Student: The target is a bacterial ferrous iron transporter FeoA-like domain-containing protein.

Target sequence: MQAINLTDLKHGKDAQILEISKTLPGVQEKLIAMGILPGKTISLLHSFPSYVFQIGHSRFAVDHEIASAISIKMLEI

Starting minibinder: GPEESAFILDVILERDPDDPDILIVIFILKSGEEETFPINLKDEDFDLATARIVREPGQLTVEVKDKNGEIVPIFTLIPSASELLLN

A model of the two together, with the target as the first chain:
């Protein structure tokens, strides 16, 4: 299975966060502090002008670069 | 290739005049365009008249008060990876 990231997620699909890349300094720590963690289920709500996604009842908007750092797997339903 | 997301200069909030449970987040883009993102909060029991924007280094948060008066962040924007590196 090839790893994909949040920019690959389509509307109406749920995914699970696998890991957050360390290639962007400071990004992993910030996302973790906000509860954007491996194991969480995410849903994509919007992709323009930013990637807007939901974890539980919390909503987050990030640019393409940060979204690319969020590794996911699709949830089979 | 071109950027898949646009650069956001600012965010403003509006209430939907026809639906008291909808808070509209308006993205103001560098191009001069505005894009809207409606948040439906009907089942979350928030006082949308209390909604406000909190601007901090590296993030922008929309907060509302719940029925108990507690402040809840309902939407968080991280403008860019470069903004996160500000100390």
């Amino acid at each position: 299975m090839q790893a994909i990231n949040l920019t690959d997620l389509k509307h109406g699909k749920d995914a699970q966060i696998l890991e957050i890349s360390k290639t962007l300094p400071g990004v992993q720590e910030k996302l973790i502090a906000m509860g954007i963690l491996p194991g969480k289920t995410i849903s994509l709500l919007h992709s323009f002008p930013s990637y807007v996604f939901q974890i539980g009842h919390s909503r987050f908007a990030v640019d393409h670069e940060i979204a690319s750092a969020i590794s996911i797997k699709m949830l089979e339903i | 290739g071109p950027e898949e997301s646009a650069f956001i200069l600012d965010v403003i909030l509006e209430r939907d005049p026809d639906d008291p449970d909808i808070l509209i987040v308006i993205f103001i883009l560098k191009s001069g365009e505005e894009e809207t993102f409606p948040i439906n909060l009907k089942d979350e029991d928030f006082d949308l008249a209390t909604a406000r924007i909190v601007r901090e280094p590296g993030q922008l948060t929309v907060e509302v008060k719940d029925k108990n008066g507690e402040i809840v962040p309902i939407f968080t924007l991280i403008p860019s990876a470069s903004e996160l590196l500000l100390n």

Tutor: Every structure and binding outcome here comes from a prediction model, not from measurement.

Student: Does P79V weaken or strengthen binding?

Tutor: It strengthens predicted binding and becomes the incumbent, the best design so far, on which later steps build. In strand 6, proline only grazes the target's Asp63, while valine also brushes its Ile66. The binder's Ser80 and Pro57 gain hydrogen bonds to target Asp63 and Lys30 respectively, though its Glu44 loses a salt bridge to target Arg59. Removing proline may let the neighboring backbone settle.

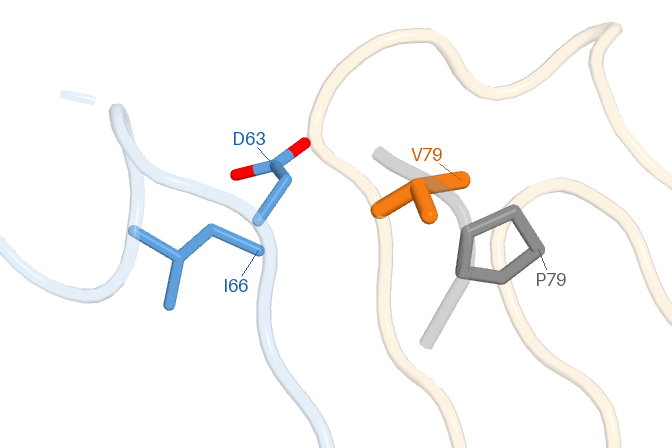
P79V is shown with the old side chain gray, the new one orange, and target Asp63 and Ile66 blue. In every panel, a dashed line is a polar contact in that particular model; the discussion ignores those that don't recur across predictions.

Student: How does F37I fare against the incumbent?

Tutor: It is predicted to fare worse. Phenylalanine in strand 3 covers the target's Leu45, His46 and Val52, whereas isoleucine keeps only His46, apparently too little coverage in this setting.

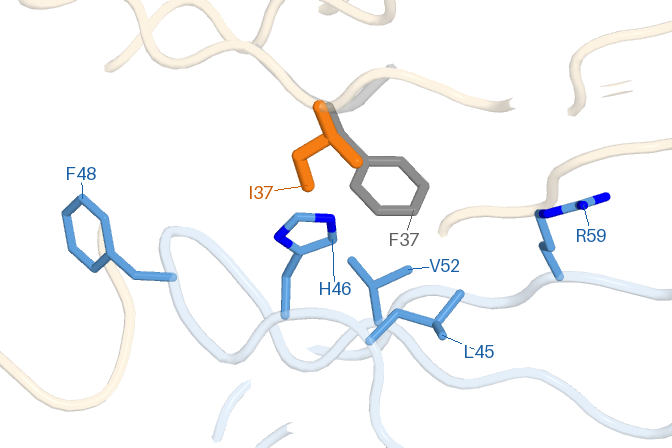
F37I is shown with target Leu45, His46 and Val52.

Student: Does L77N hurt or help?

Tutor: It hurts predicted binding badly. Both side chains meet the target's Ala61, so the contacts don't explain it. A polar amide may suit this spot in strand 6 less than leucine does.

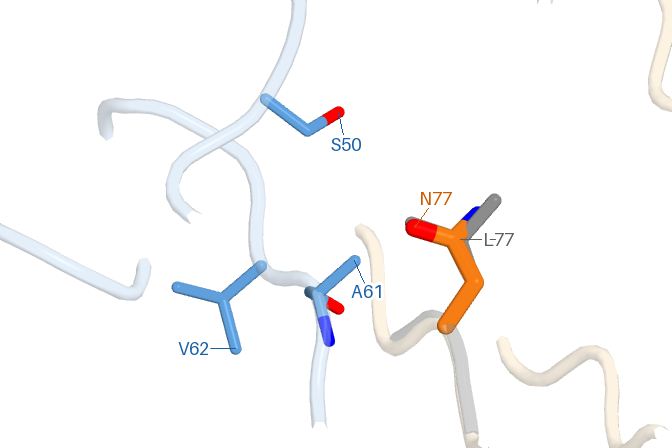
L77N is shown with target Ser50, Ala61 and Val62.

Student: What do N40S and S80A do together?

Tutor: They impair modelled binding. Position 40 in strand 3 skims the target's Arg59 either way. At loop position 80, alanine keeps the backbone bond to target Asp63 but loses serine's side-chain hydrogen bonds to Asp63 and Glu65. That is a plausible cause, though neither replacement is isolated.

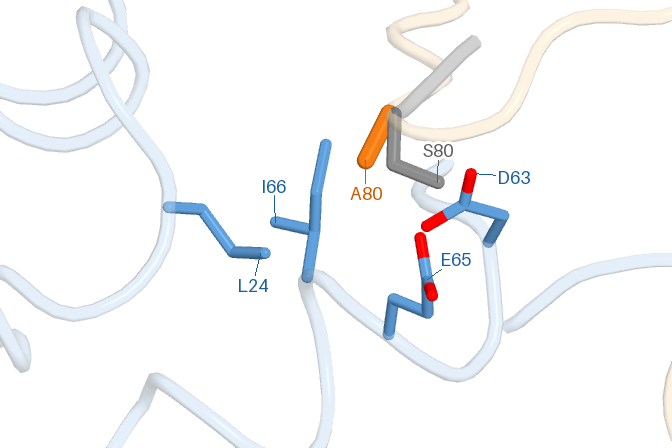
S80A is shown with target Asp63, Glu65 and Ile66.

Student: True or false: with F75M and A81H, the binder no longer matches the incumbent's binding strength.

Tutor: False; it is predicted to bind better, and both carry forward. In strand 6, Met75 trades phenylalanine's contact with target Ala61 for Val52 and Arg59. Binder loop position 81 still only grazes target Asp63. Methionine's flexibility may help, but the credit belongs to the pair.

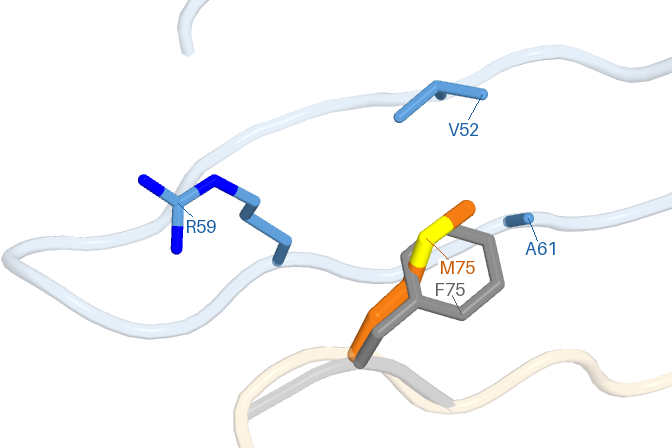
F75M is shown with target Val52, Arg59 and Ala61.

Student: What follows for target engagement from I39L and L41K?

Tutor: Much weaker engagement is expected. Position 39 in strand 3 still rests against the target's Arg59, but loop position 41 loses its faint touch there, perhaps because lysine and arginine repel. The pose shifts, and the binder's Ser5 lets go of target His64.

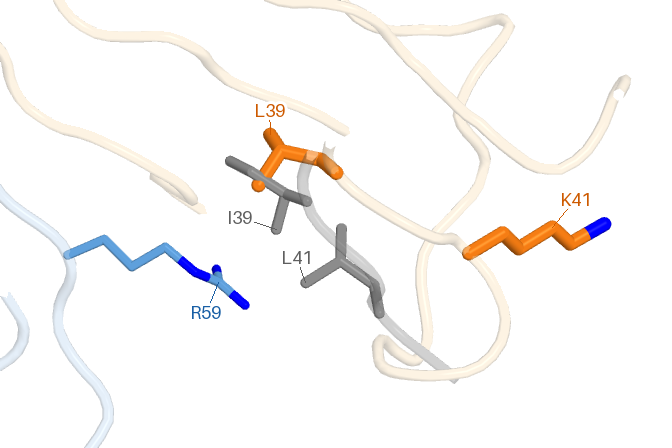
I39L and L41K are shown with target Arg59.

Student: Does T76I weaken or strengthen binding?

Tutor: It weakens predicted binding. This strand 6 residue keeps its backbone bonds to target Arg59 and Ala61 and touches Phe60 as well as Met34. However, the binder's Ser5 and Ala6 lose their hydrogen bonds to target His64 and Pro49, which may outweigh the local gain.

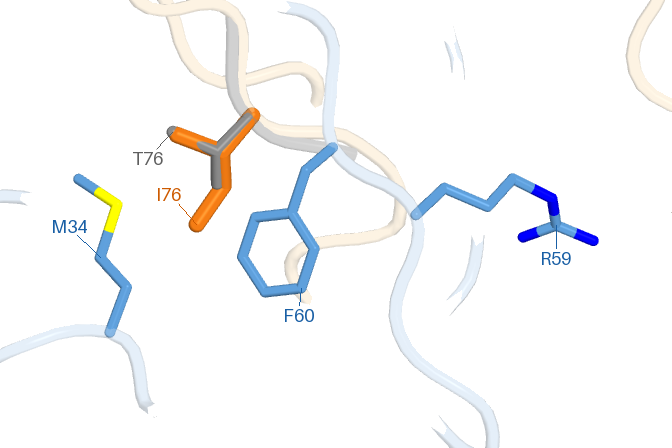
T76I is shown with target Met34, Arg59 and Phe60.

Student: How does a step combining E4K, F37Q, P57L and M75S fare?

Tutor: Far worse, with no reliable placement predicted. In the incumbent, Glu4 and Pro57 meet target His64 and Lys30, while Phe37 and Met75 both cover target Val52. Making that hydrophobic pair polar could be costly, but no single cause can be assigned.

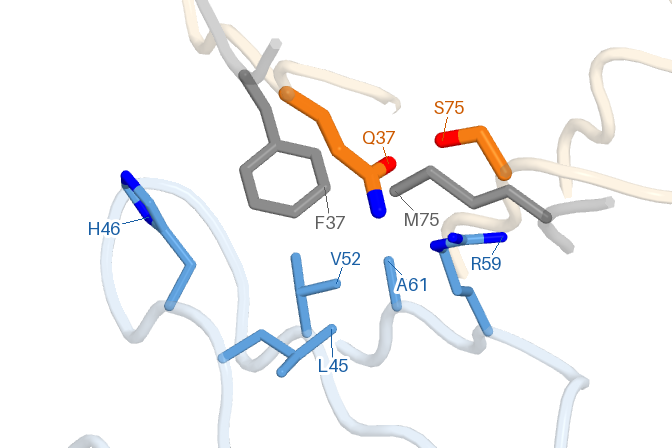
F37Q and M75S are laid onto the earlier pose beside target Leu45, His46, Val52 and Arg59.

Student: Do S5E, F37L, I78V and H81V hurt or help?

Tutor: They hurt greatly in the model. Loop residue 5 loses target Tyr51 and His64, and residue 37 loses target Leu45. In strand 6, Val78 keeps its backbone bonds but exchanges target Val62 for Lys30, while position 81 stays peripheral. The losses may add up.

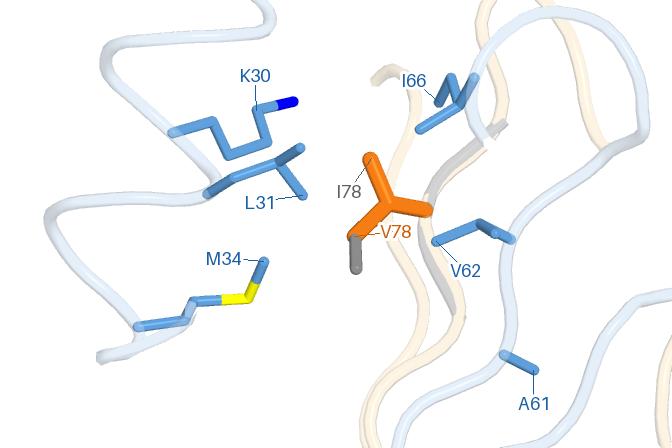
I78V is shown with target Lys30, Met34, Val62 and Ile66.

Student: What does I8D do to binding?

Tutor: It sharply impairs predicted binding. The loop isoleucine lies against the target's Pro49, while aspartate finds no lasting contact, and the binder's Ser5 and Ala6 lose contacts too. A charge beside that nonpolar ring probably unsettles the loop.

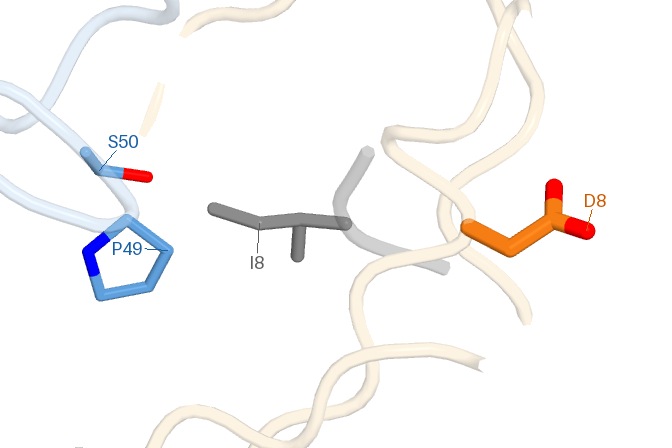
I8D is shown with target Pro49 and Ser50.

Student: True or false: with A6P, E44N, L77Y and S80I, the binder falls behind the incumbent.

Tutor: True, far behind, and the model cannot place it with confidence. Proline lacks the backbone NH that Ala6 may use to bond with target Pro49, and isoleucine lacks Ser80's hydroxyl for target Asp63 and Glu65. Tyrosine adds bulk near target Ala61, while Glu44 has only a faint touch on target Arg59 to lose. Their separate effects are unknown.

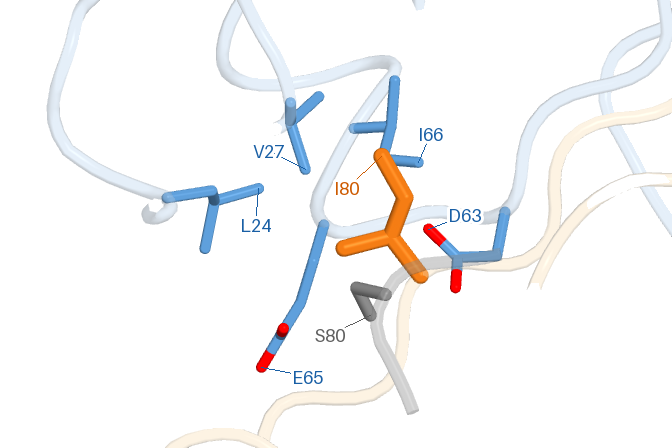
S80I is laid onto the earlier pose beside target Asp63, Glu65 and Ile66.

Student: What do you expect of engagement with D21N?

Tutor: About the same predicted engagement, so the incumbent stays. This loop position has no persistent target contact, charged or neutral.

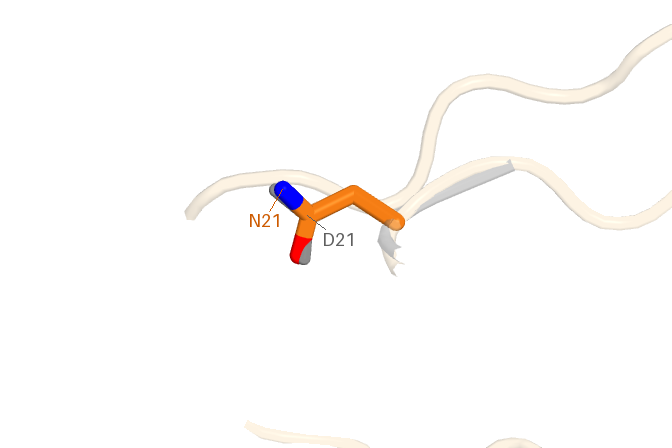
D21N is shown with no target residue near enough to draw.

Student: Do E4D and F37K weaken or strengthen binding?

Tutor: They greatly weaken computed binding. The shorter Asp4 loses its loop contact with target His64. Lys37 keeps target His46 and bonds to the Phe48 backbone, but gives up Leu45 and Val52, a hydrophobic patch that probably suits a charge poorly.

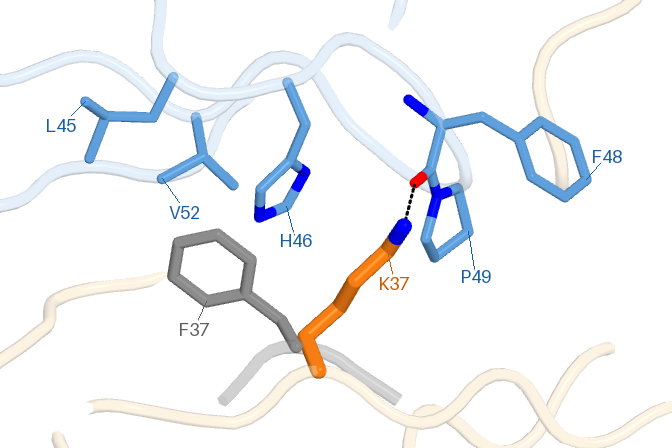
F37K is shown with target Leu45, His46, Phe48 and Val52.

Student: How does the variant with P57T, I78V, S80E and H81F fare?

Tutor: Far worse, by prediction. Loop residue 57 loses its backbone bond to target Lys30, and residue 78 its backbone bond to target Asp63. Glu80 loses serine's contacts, possibly repelled by the target's acidic Asp63 and Glu65. Phe81 newly reaches target Val27 and Ile66 without rescuing the set.

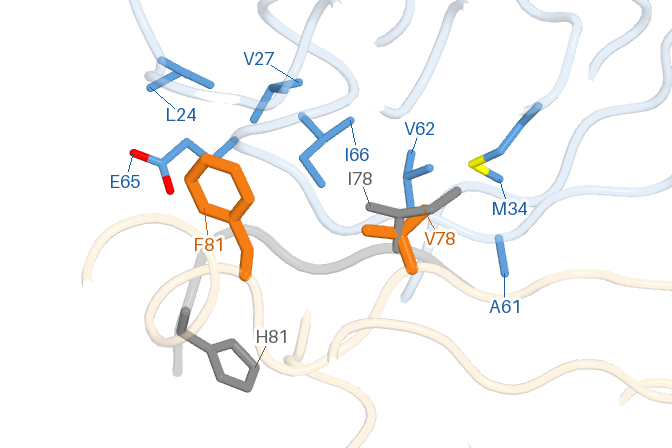
I78V and H81F are shown with target Val27, Met34, Val62 and Ile66.

Student: Do I8V, F37I, L41F and M75F hurt or help?

Tutor: They help predicted binding, and all enter the incumbent. Phe41 now lies against the target's Arg59, and the restored Phe75 meets that arginine and Ala61; aromatic rings often pair well with arginine. The binder's Asn40 and Glu44 gain hydrogen bonds to target Arg59 and His57. Val8 leaves target Pro49, while Ile37 reaches it and gives up Leu45 and Val52. Since F37I alone loses earlier, either context matters or its companions outweigh it.

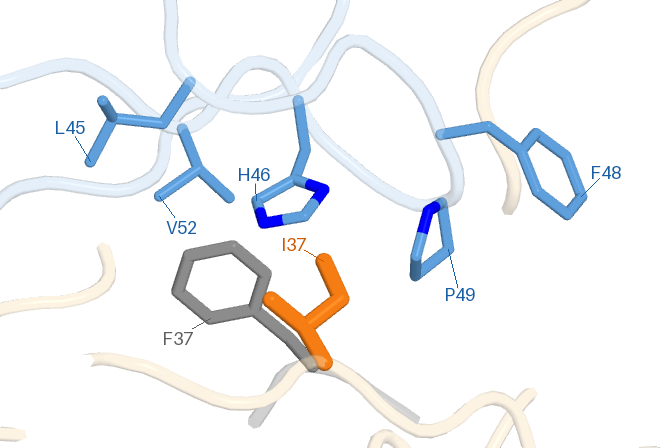
F37I is shown with target Leu45, His46, Pro49 and Val52.

Student: What does T76I do in this incumbent?

Tutor: It again impairs modelled binding. Its own contacts are unchanged, but the binder's Phe27, Gln59 and Ile78 lose target Ala61, Met34 and Val62 respectively. The smaller, polar threonine may let the surrounding interface fit better.

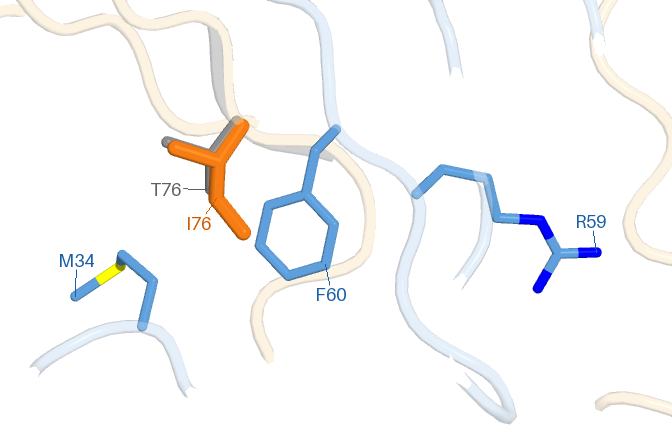
T76I is shown with target Met34, Arg59 and Phe60.

Student: True or false: with F27L, P57Y, T76W and L77W, the binder falls behind the incumbent.

Tutor: True; it is predicted to bind much less well. Residue 27 in strand 2 loses target Ala61, and residue 57 its bond to target Lys30. The tryptophans retain the old contacts, and Trp76 adds target Ser58, yet the binder's Ser5 and Ala6 lose contacts. Extra bulk may disturb the fit.

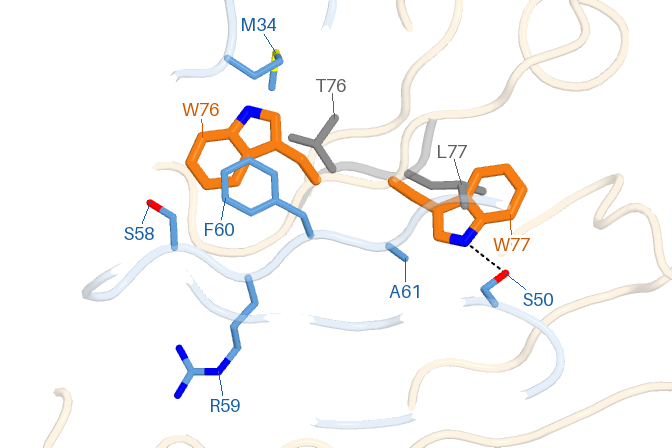
T76W and L77W are shown with target Met34, Ser58, Phe60 and Ala61.

Student: What follows for engagement from E3H, F41Q, Q59Y and V79H?

Tutor: Much weaker engagement is predicted. Loop residue 3, previously free, gains hydrogen bonds to target Tyr51 and His64. Residue 59 in strand 5 keeps target Met34, and residue 79 stays marginal. But Gln41 loses target Arg59, and Ile37 loses target Pro49, which may cost more than the new bonds supply.

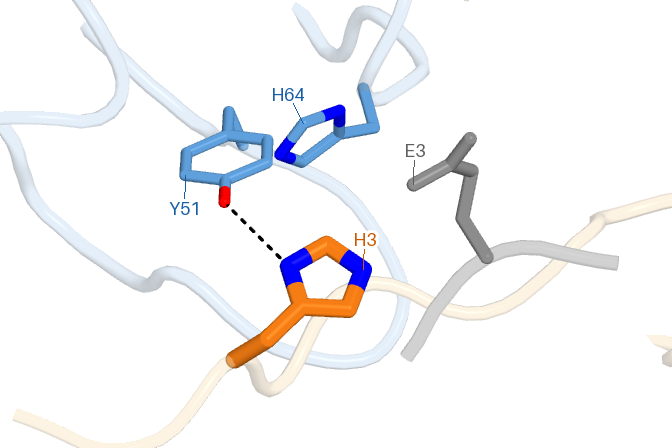
E3H is shown with target Tyr51 and His64, with the old binder laid onto the new pose.

Student: Which design is best overall?

Tutor: The one carrying I8V, F37I, L41F, P79V and A81H, predicted to bind far better than the start, with a confidently modelled interface.

Final sequence: GPEESAFVLDVILERDPDDPDILIVIFILKSGEEETIPINFKDEDFDLATARIVREPGQLTVEVKDKNGEIVPIFTLIVSHSELLLN

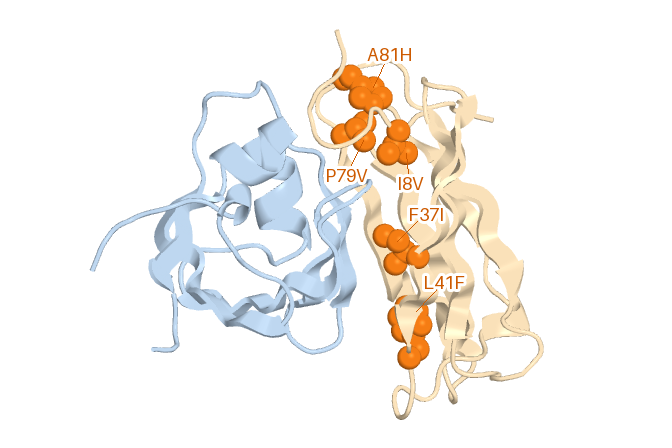
The final complex shows the target pale blue, the binder pale orange, and side chains differing from the start as orange spheres.

Student: What does this target want from a binder?

Tutor: The predictions favor a strand whose backbone pairs with target Arg59 and Ala61 through binder positions 76 and 78. Along it they prefer methionine or phenylalanine at 75, then Thr76, Leu77, Ile78 against the target's Met34, Val62 and Ile66, and valine over proline at 79. The binder's Ser80 offers a small hydroxyl to the target's acidic Asp63 and Glu65.

They also favor the binder's small Ser5 and Ala6 against target His64 and Pro49, hydrophobic residues at binder positions 8, 27 and 37, and an aromatic ring at 41 beside target Arg59, though much of this rests on combined replacements. They disfavor aspartate at 8, isoleucine at 76 and asparagine at 77 and, less certainly, polar residues at 37 or 41, large aromatics at 76 or 77, and any loss of the serine at 80.